# Shaping a minibinder for a Diaporthe DUF7053 protein

The target, a DUF7053 domain-containing protein from Diaporthe (possibly a single domain of it): MPSEATITTTLATGVKEEAVIASLHNHEVYIKVTCPHLIDYKKISGEPAVGQSCVYEVTDKRPIGQTTFRLTLVNQPKGIDATVDGKSPTGSIHIESKWSVTSGRIEESIAIDSNAIMKRMIKGSVEKSHPEHHQSFVQAAQA

The starting design, a 65-residue minibinder: NREENRRALREIARQFAELEREFMELLRAALAAGDNERVRELFKQYRRFSGFLRRTAERIIRRLQ

The two are predicted to dock like this:
Amino acid sequence: MPSEATITTTLATGVKEEAVIASLHNHEVYIKVTCPHLIDYKKISGEPAVGQSCVYEVTDKRPIGQTTFRLTLVNQPKGIDATVDGKSPTGSIHIESKWSVTSGRIEESIAIDSNAIMKRMIKGSVEKSHPEHHQSFVQAAQA
Amino acid sequence: NREENRRALREIARQFAELEREFMELLRAALAAGDNERVRELFKQYRRFSGFLRRTAERIIRRLQ
């Protein structure tokens, strides 16, 4: 599934890549950073280990009501892979995100499988909001 | 919660504007290609999305009265 968006953040001098990777591997941090309107989450299965799937059910606040989706996280040596499975008014949404922290950069590649209008709406939202998520992971790495 | 409802209406208005823009871009491309099946599918997607946004806005407006 080809990438719809790529977001890249250059790490400031002094920011350690391994600390950023550690913040991505902390699944509570990952969920709280990427879902700033988080209501609750729970682990459905798995234990976090490099290469192992860990599945969560996440509930997020919307302008009206809330939505619950499945989030699968797989820690990688230099990043994390994330999969979102959810529903919208117009159908199912499947998003695959690949995070890499190398060469002084955070790179997030995002693939979206949905209807055409929803794909463009999600792509626009991702490009607008995800640079702030990268900064939040950097802040978490420096705490 | 009046402020939360007003913020929600502004977000819905923003989503309407974005929906209109993306729909028109996709529609123009489908019309230029003569792809009638694509045109029909795009209108179906548009009706479902805009209908959802409209119903959501109506619920919020009733709560503000």

The site includes a helical stretch of the target bearing A116, I117, M118, R120 and M121, with loop residues N115, P89, T90, P63 and I64 nearby. It is largely nonpolar, with a positive charge at R120. The binder meets it with two helices.

All structures and binding effects here come from computation, with nothing measured. Each step makes replacements in the incumbent, the best design so far, and is judged against it.

## The two helices and the face around target I117

In which direction do F23Y and T56W push predicted binding? Sharply downward. In the starting design, F23 on helix 1 rests against target I117, and T56 on helix 2 against target I64. The variant has no reliable pose, so its contacts are unknown. Tyrosine adds a hydroxyl to a greasy contact and tryptophan adds considerable bulk; either could be the trouble.

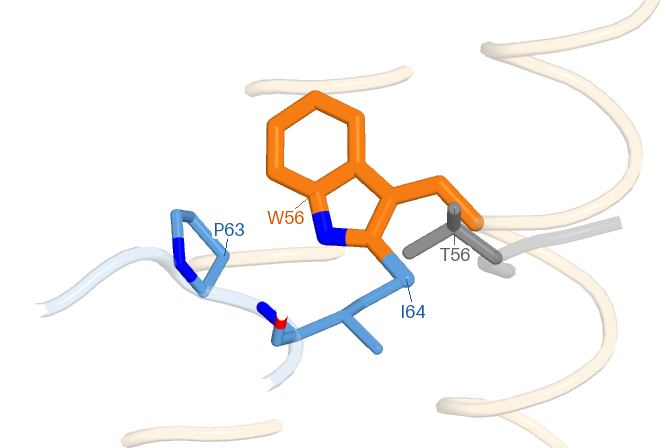
T56W near target P63 and I64, with the old side chain gray, the new one orange and target residues blue. Here and below, any dashes link polar atoms that lie close in one sampled model; the text follows the consensus of the predictions, so the two can differ.

Quick sanity check on A29E with F43Q: predicted gain, loss, or wash? Gain, and both enter the incumbent. Position 29 on helix 1 goes from no lasting contact to grazing target R120, where a negative charge plausibly helps. Position 43 on helix 2 makes no steady target contact before or after, so the contacts cannot reveal its share of the gain.

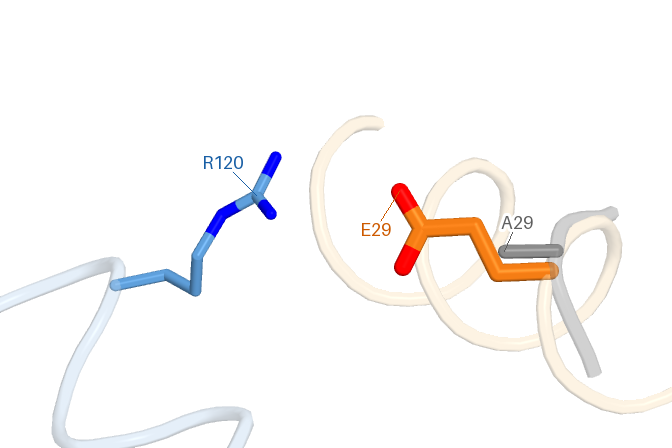
A29E beside target R120.

In the model, do E22G, L26M and Q45H tighten or loosen the complex? They loosen it greatly, and no trustworthy pose emerges. The incumbent's E22 forms a salt bridge with target R120, while L26 covers target A116, I117 and R120. On helix 2, Q45 lies against target N115 and I117 and hydrogen-bonds to the latter's backbone. Glycine may weaken helix 1, and histidine may miss that hydrogen bond, but the effects cannot be separated.

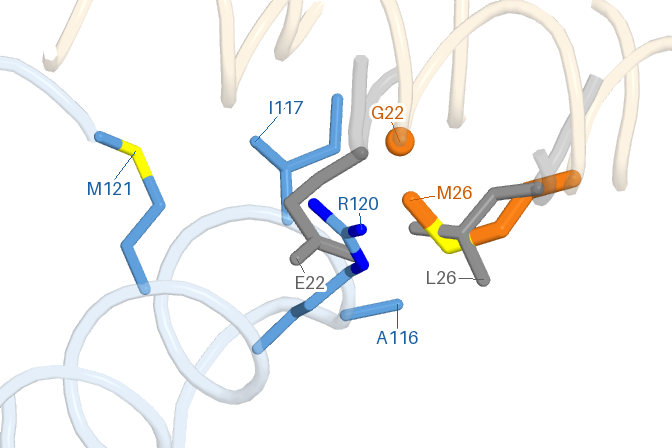
L26M and E22G with target A116, I117, R120 and M121.

Is F23P with R38H a predicted upgrade? No, a severe downgrade, with no dependable pose. F23 supplies a ring against target I117, whereas R38 on helix 2 only brushes target A116. Proline is the likelier culprit, since it removes that ring and interrupts the backbone hydrogen bonding of helix 1.

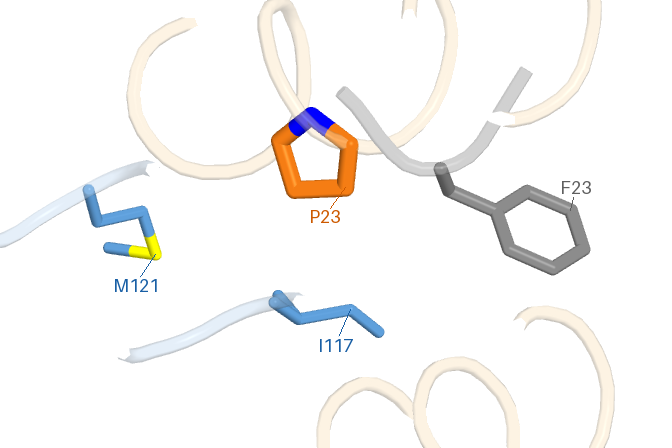
F23P near target I117 and M121.

## Around target M118, R120 and M121

If we introduce L19A and F49I, should we expect the binder to improve? Yes, improvement is expected, and both carry forward. A19 keeps the contact that L19 makes with target M121. On helix 2, F49 touches target T90, M118 and M121, while I49 trades M121 for I117.

Elsewhere in the binder, Y46 gains contact with target I117, Q45 hydrogen-bonds to the backbone of target A116, and I12 takes over from E11 against target P63. The smaller side chains may together let the helices settle more snugly.

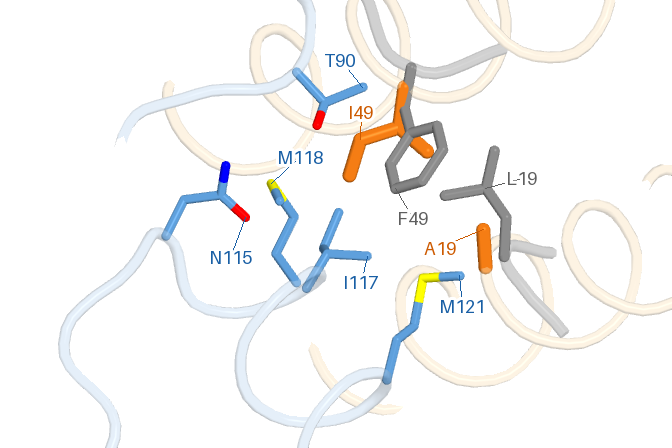
F49I and L19A among target T90, N115, I117, M118 and M121.

Is the L26V, E29Q variant predicted to bind less well than the incumbent? Yes, much weaker binding is predicted, and its placement is uncertain. In the incumbent, L26 spans target A116, I117 and R120, and E29 now forms a salt bridge with that arginine. Valine has less reach and glutamine has no charge, so both may loosen the hold on the same patch.

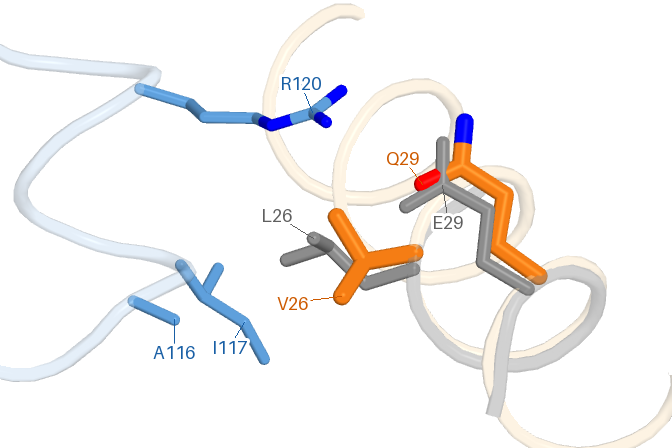
L26V and E29Q laid onto the earlier design's pose, with target A116, I117 and R120.

Which way do E18D and I49K move predicted binding? Far downward, leaving no credible pose. E18 on helix 1 leans on target M121, and I49 sits among target T90, I117 and M118. Lysine would bring a charge into largely nonpolar surroundings, a probable cost, although the shorter aspartate may also contribute.

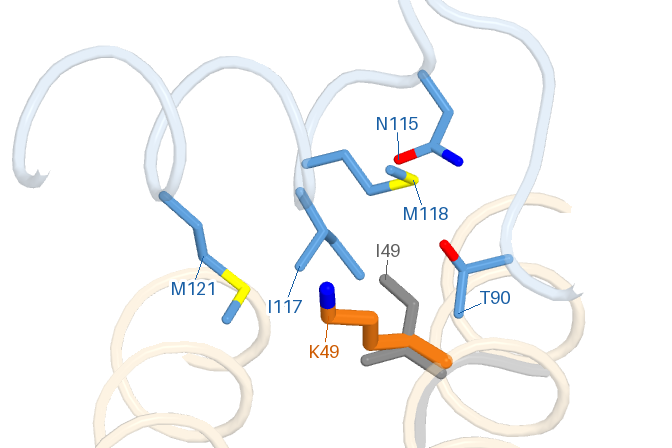
I49K laid onto the earlier design's pose, with target T90, N115, I117, M118 and M121.

Are E22D and Y46L a predicted gain, loss, or wash? A heavy loss, with the pose unresolved. E22 lies along target R120 and pairs with its charge, while Y46 contacts target I117. Aspartate keeps the charge but is shorter and less suited to a helix, and leucine gives up the broad aromatic ring. Retaining the charge is not enough to preserve predicted binding in this combination.

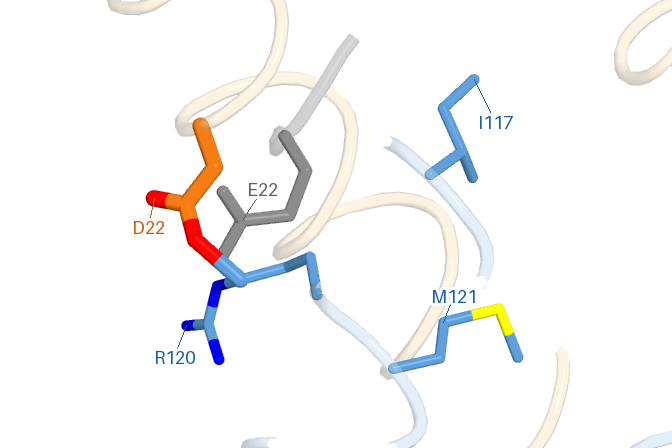
E22D near target I117, R120 and M121.

Do E22N, Y46M and I49V tighten or loosen the modelled complex? They loosen it. N22 still touches target R120, without the salt bridge, and M46 keeps contact with target I117. V49 retains target T90 and M118 but no longer reaches I117, and binder R59 loses target I64. Thinner packing is a reasonable explanation, though no replacement is tested alone.

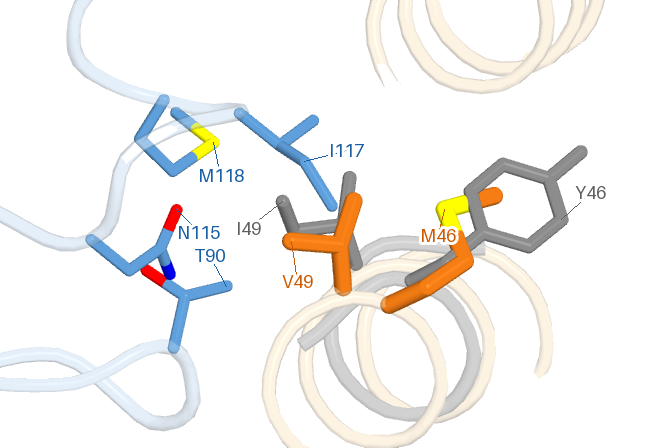
I49V and Y46M with target T90, N115, I117 and M118.

## The target's P89–T90 loop and N115

Do R48L and R63K amount to a predicted upgrade? No, more of a sidegrade, so the incumbent stays. R48 on helix 2 hydrogen-bonds to the backbone of target P89 and rests on target T90; leucine loses the bond and only skims T90. Binder R63 grazes target P63 and I64, and lysine grazes just I64. Binder I12 also loses target P63. These contacts appear to be dispensable here.

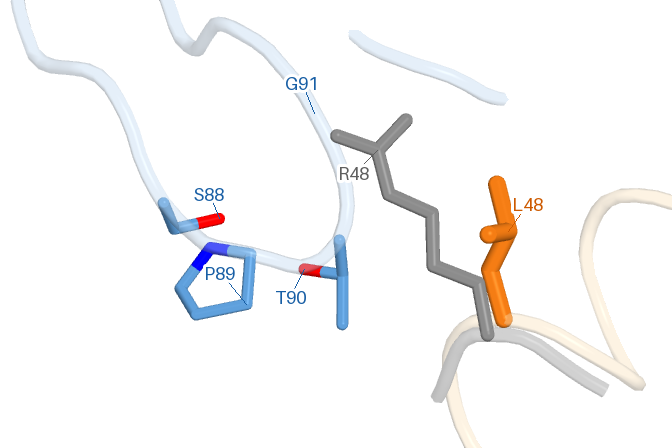
R48L beside target S88, P89, T90 and G91.

Should we expect improvement from E18D with Q45Y? No, expect a steep decline, with no convincing pose. Q45 fits against target N115 and hydrogen-bonds to the backbone of target A116, an arrangement a large, rigid tyrosine might not reproduce. Aspartate may also weaken position 18's contact with target M121, and it has now appeared in two poorly faring variants.

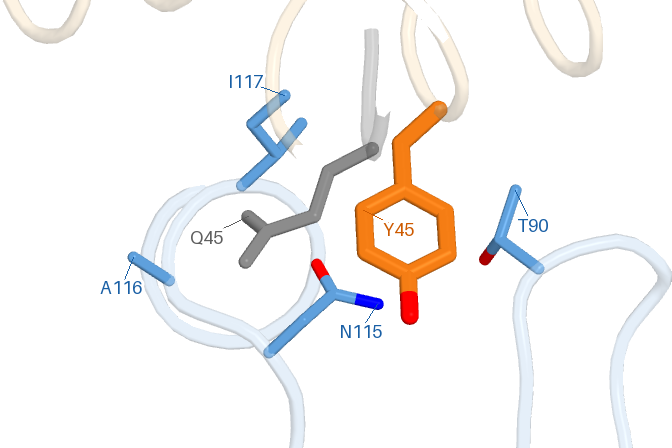
Q45Y with target T90, N115, A116 and I117.

Is weaker binding predicted with R14T, R48F and I49H? Yes, far weaker binding is predicted. Position 14 on helix 1 has no steady target contact either way. F48 stays on target T90 but loses the hydrogen bond to target P89. H49 keeps only target T90, giving up I117 and M118, while binder Q15 picks up target M121. Since R48L loses the same bond with little apparent cost, the polar ring at 49 is the stronger suspect.

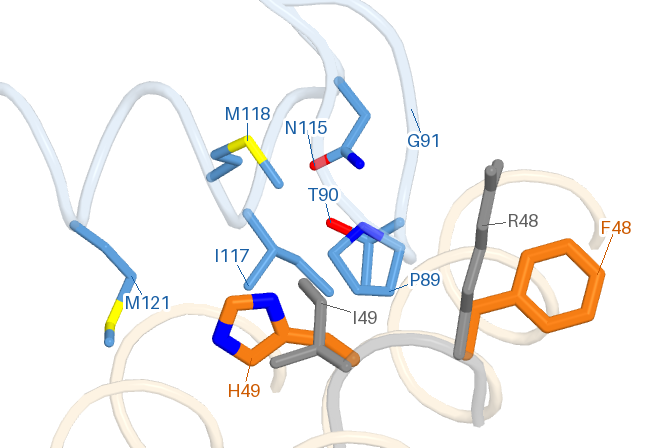
I49H and R48F with target P89, T90, G91, N115, I117, M118 and M121.

In which direction do Q45R and R48K push predicted binding? Steeply downward, and the model finds no firm placement. Both original side chains hydrogen-bond to the target's backbone, Q45 at A116 and R48 at P89. Lysine preserves the charge at 48, a position that has already tolerated leucine. Suspicion therefore falls more on arginine, which is long and charged where glutamine is compact and neutral.

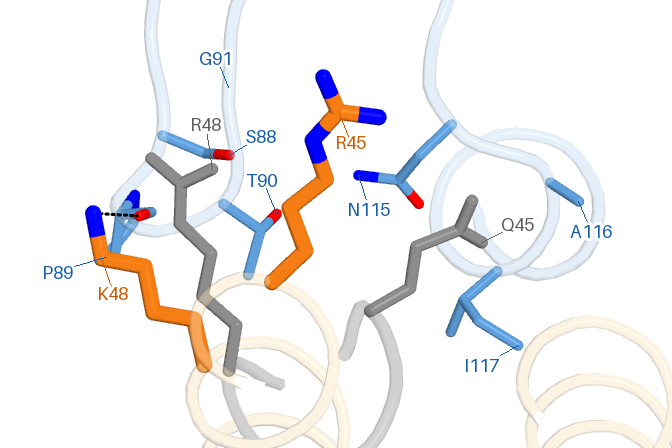
R48K and Q45R with target S88, P89, T90, G91, N115, A116 and I117.

## From the target's helix to its P63–I64 loop

Quick check on E22V, R59I and I60A: predicted gain, loss, or wash? Gain, and all three join the incumbent. V22 gives up the salt bridge with target R120 but still lies against that residue and adds target I117. Late in helix 2, I59 takes over the contact R59 makes with target I64, while A60 only brushes I64, where I60 packs against it. Binder E11 regains target P63.

Nonpolar side chains meeting the target's isoleucines may explain the gain, though the credit cannot be divided. The salt bridge at 22 is evidently not essential in the model.

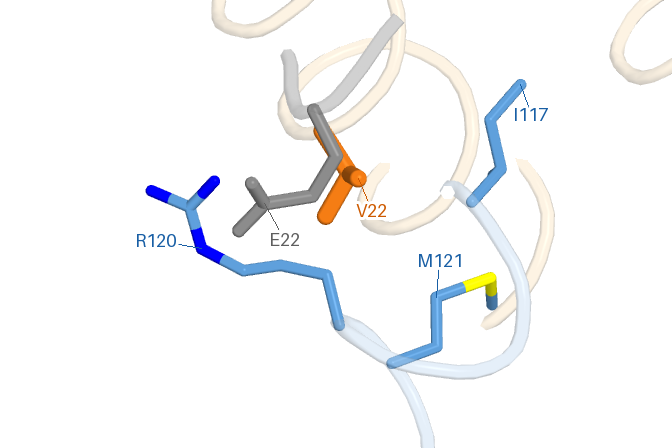
E22V with target I117, R120 and M121.

In the model, do R38L and Q45L tighten or loosen the complex? They loosen it drastically, and no secure pose remains. R38 only grazes target A116, but Q45 now lies against target N115 and I117 and hydrogen-bonds to the backbone at A116 and I117. Leucine is similar in size to glutamine yet cannot make those bonds, which is the likelier cause.

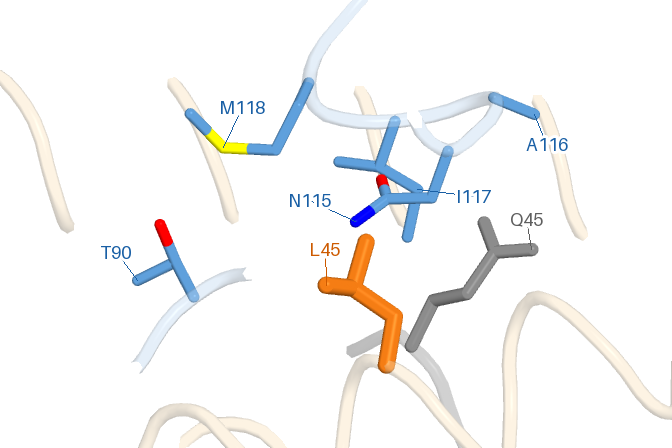
Q45L laid onto the earlier design's pose, with target T90, N115, A116, I117 and M118.

Is E41S with F52Y a predicted upgrade? No, a sidegrade, and neither is kept. Position 41 on helix 2 has no lasting target contact in either form. Y52 covers target P89 and T90 just as F52 does, although binder R48 loses its packing against P89. The shared ring seems to do the work, with no evident benefit from the hydroxyl.

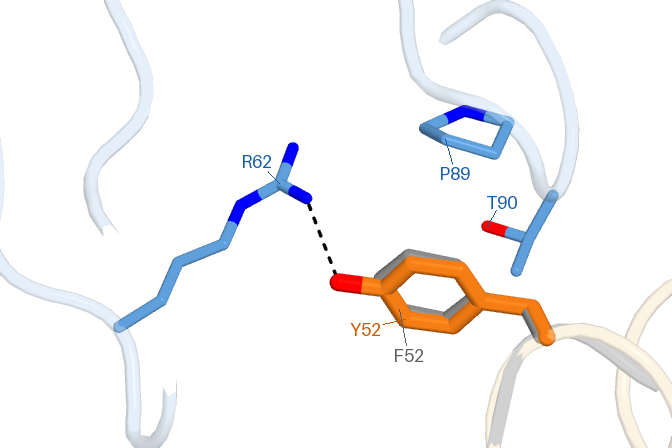
F52Y near target R62, P89 and T90.

If we introduce Q15R, E18V and R38E, should we expect improvement? No, expect no meaningful change, so the incumbent stands. Q15 on helix 1 grazes target P63 and M121; R15 packs against P63 but brings its positive charge near target R62. V18 keeps the contact with target M121, and E38 skims target A116 as R38 does. Binder L42 gains target I117, while binder R48 loses its packing on target P89. Small benefits and costs may cancel.

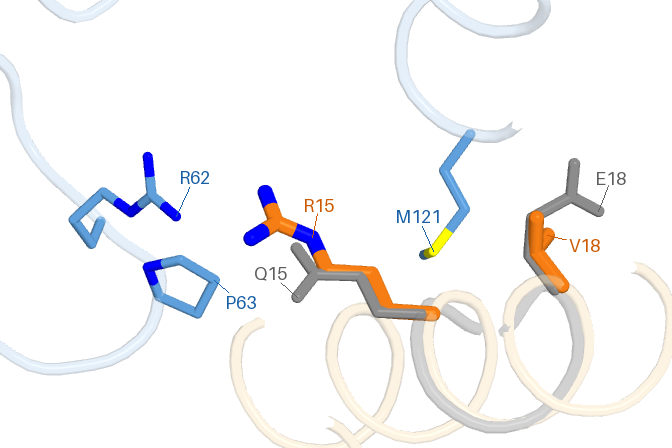
Q15R and E18V with target R62, P63 and M121.

## The whole interface

The best design overall carries L19A, E22V, A29E, F43Q, F49I, R59I and I60A. Its predicted binding is far better than that of the starting design, and its interface is modelled with confidence.

Final sequence: NREENRRALREIARQFAEAERVFMELLREALAAGDNERVRELQKQYRRISGFLRRTAEIAIRRLQ

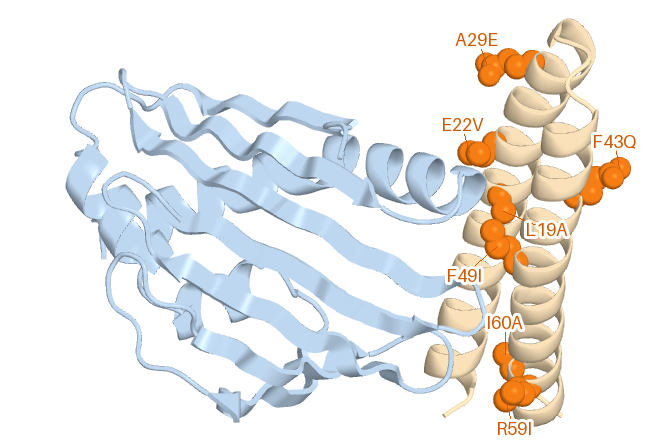
The whole final complex, with the target pale blue, the binder pale orange and side chains that differ from the start as orange spheres.

## What this target wants from a binder

The predictions favor a largely nonpolar cradle around target I117, formed by binder V22, F23, L26, Y46 and I49. Isoleucine at 49 also reaches target T90 and M118, while a small alanine at 19 suffices against target M121. Glutamine is favored at 45, apparently for its hydrogen bonds to the target's backbone: every variant that replaces it fares far worse, though always with other replacements present.

Toward the edges, the models favor an aromatic ring at binder 52 over target P89 and T90, and nonpolar contact from binder I59 to target I64. Binder A8, E11 and I12 meet target P63. Acidic residues suit the neighborhood of target R120, where binder E25 makes the final design's salt bridge. Binder positions 15, 38, 41, 48 and 63 each tolerate some change.

Because the replacements come in groups, the warnings are inferences. The predictions argue against proline or glycine within helix 1, aspartate at binder 18 or 22, charged or polar side chains at 49, trimming the packing at 26 or 46, and replacing F23 or Q45.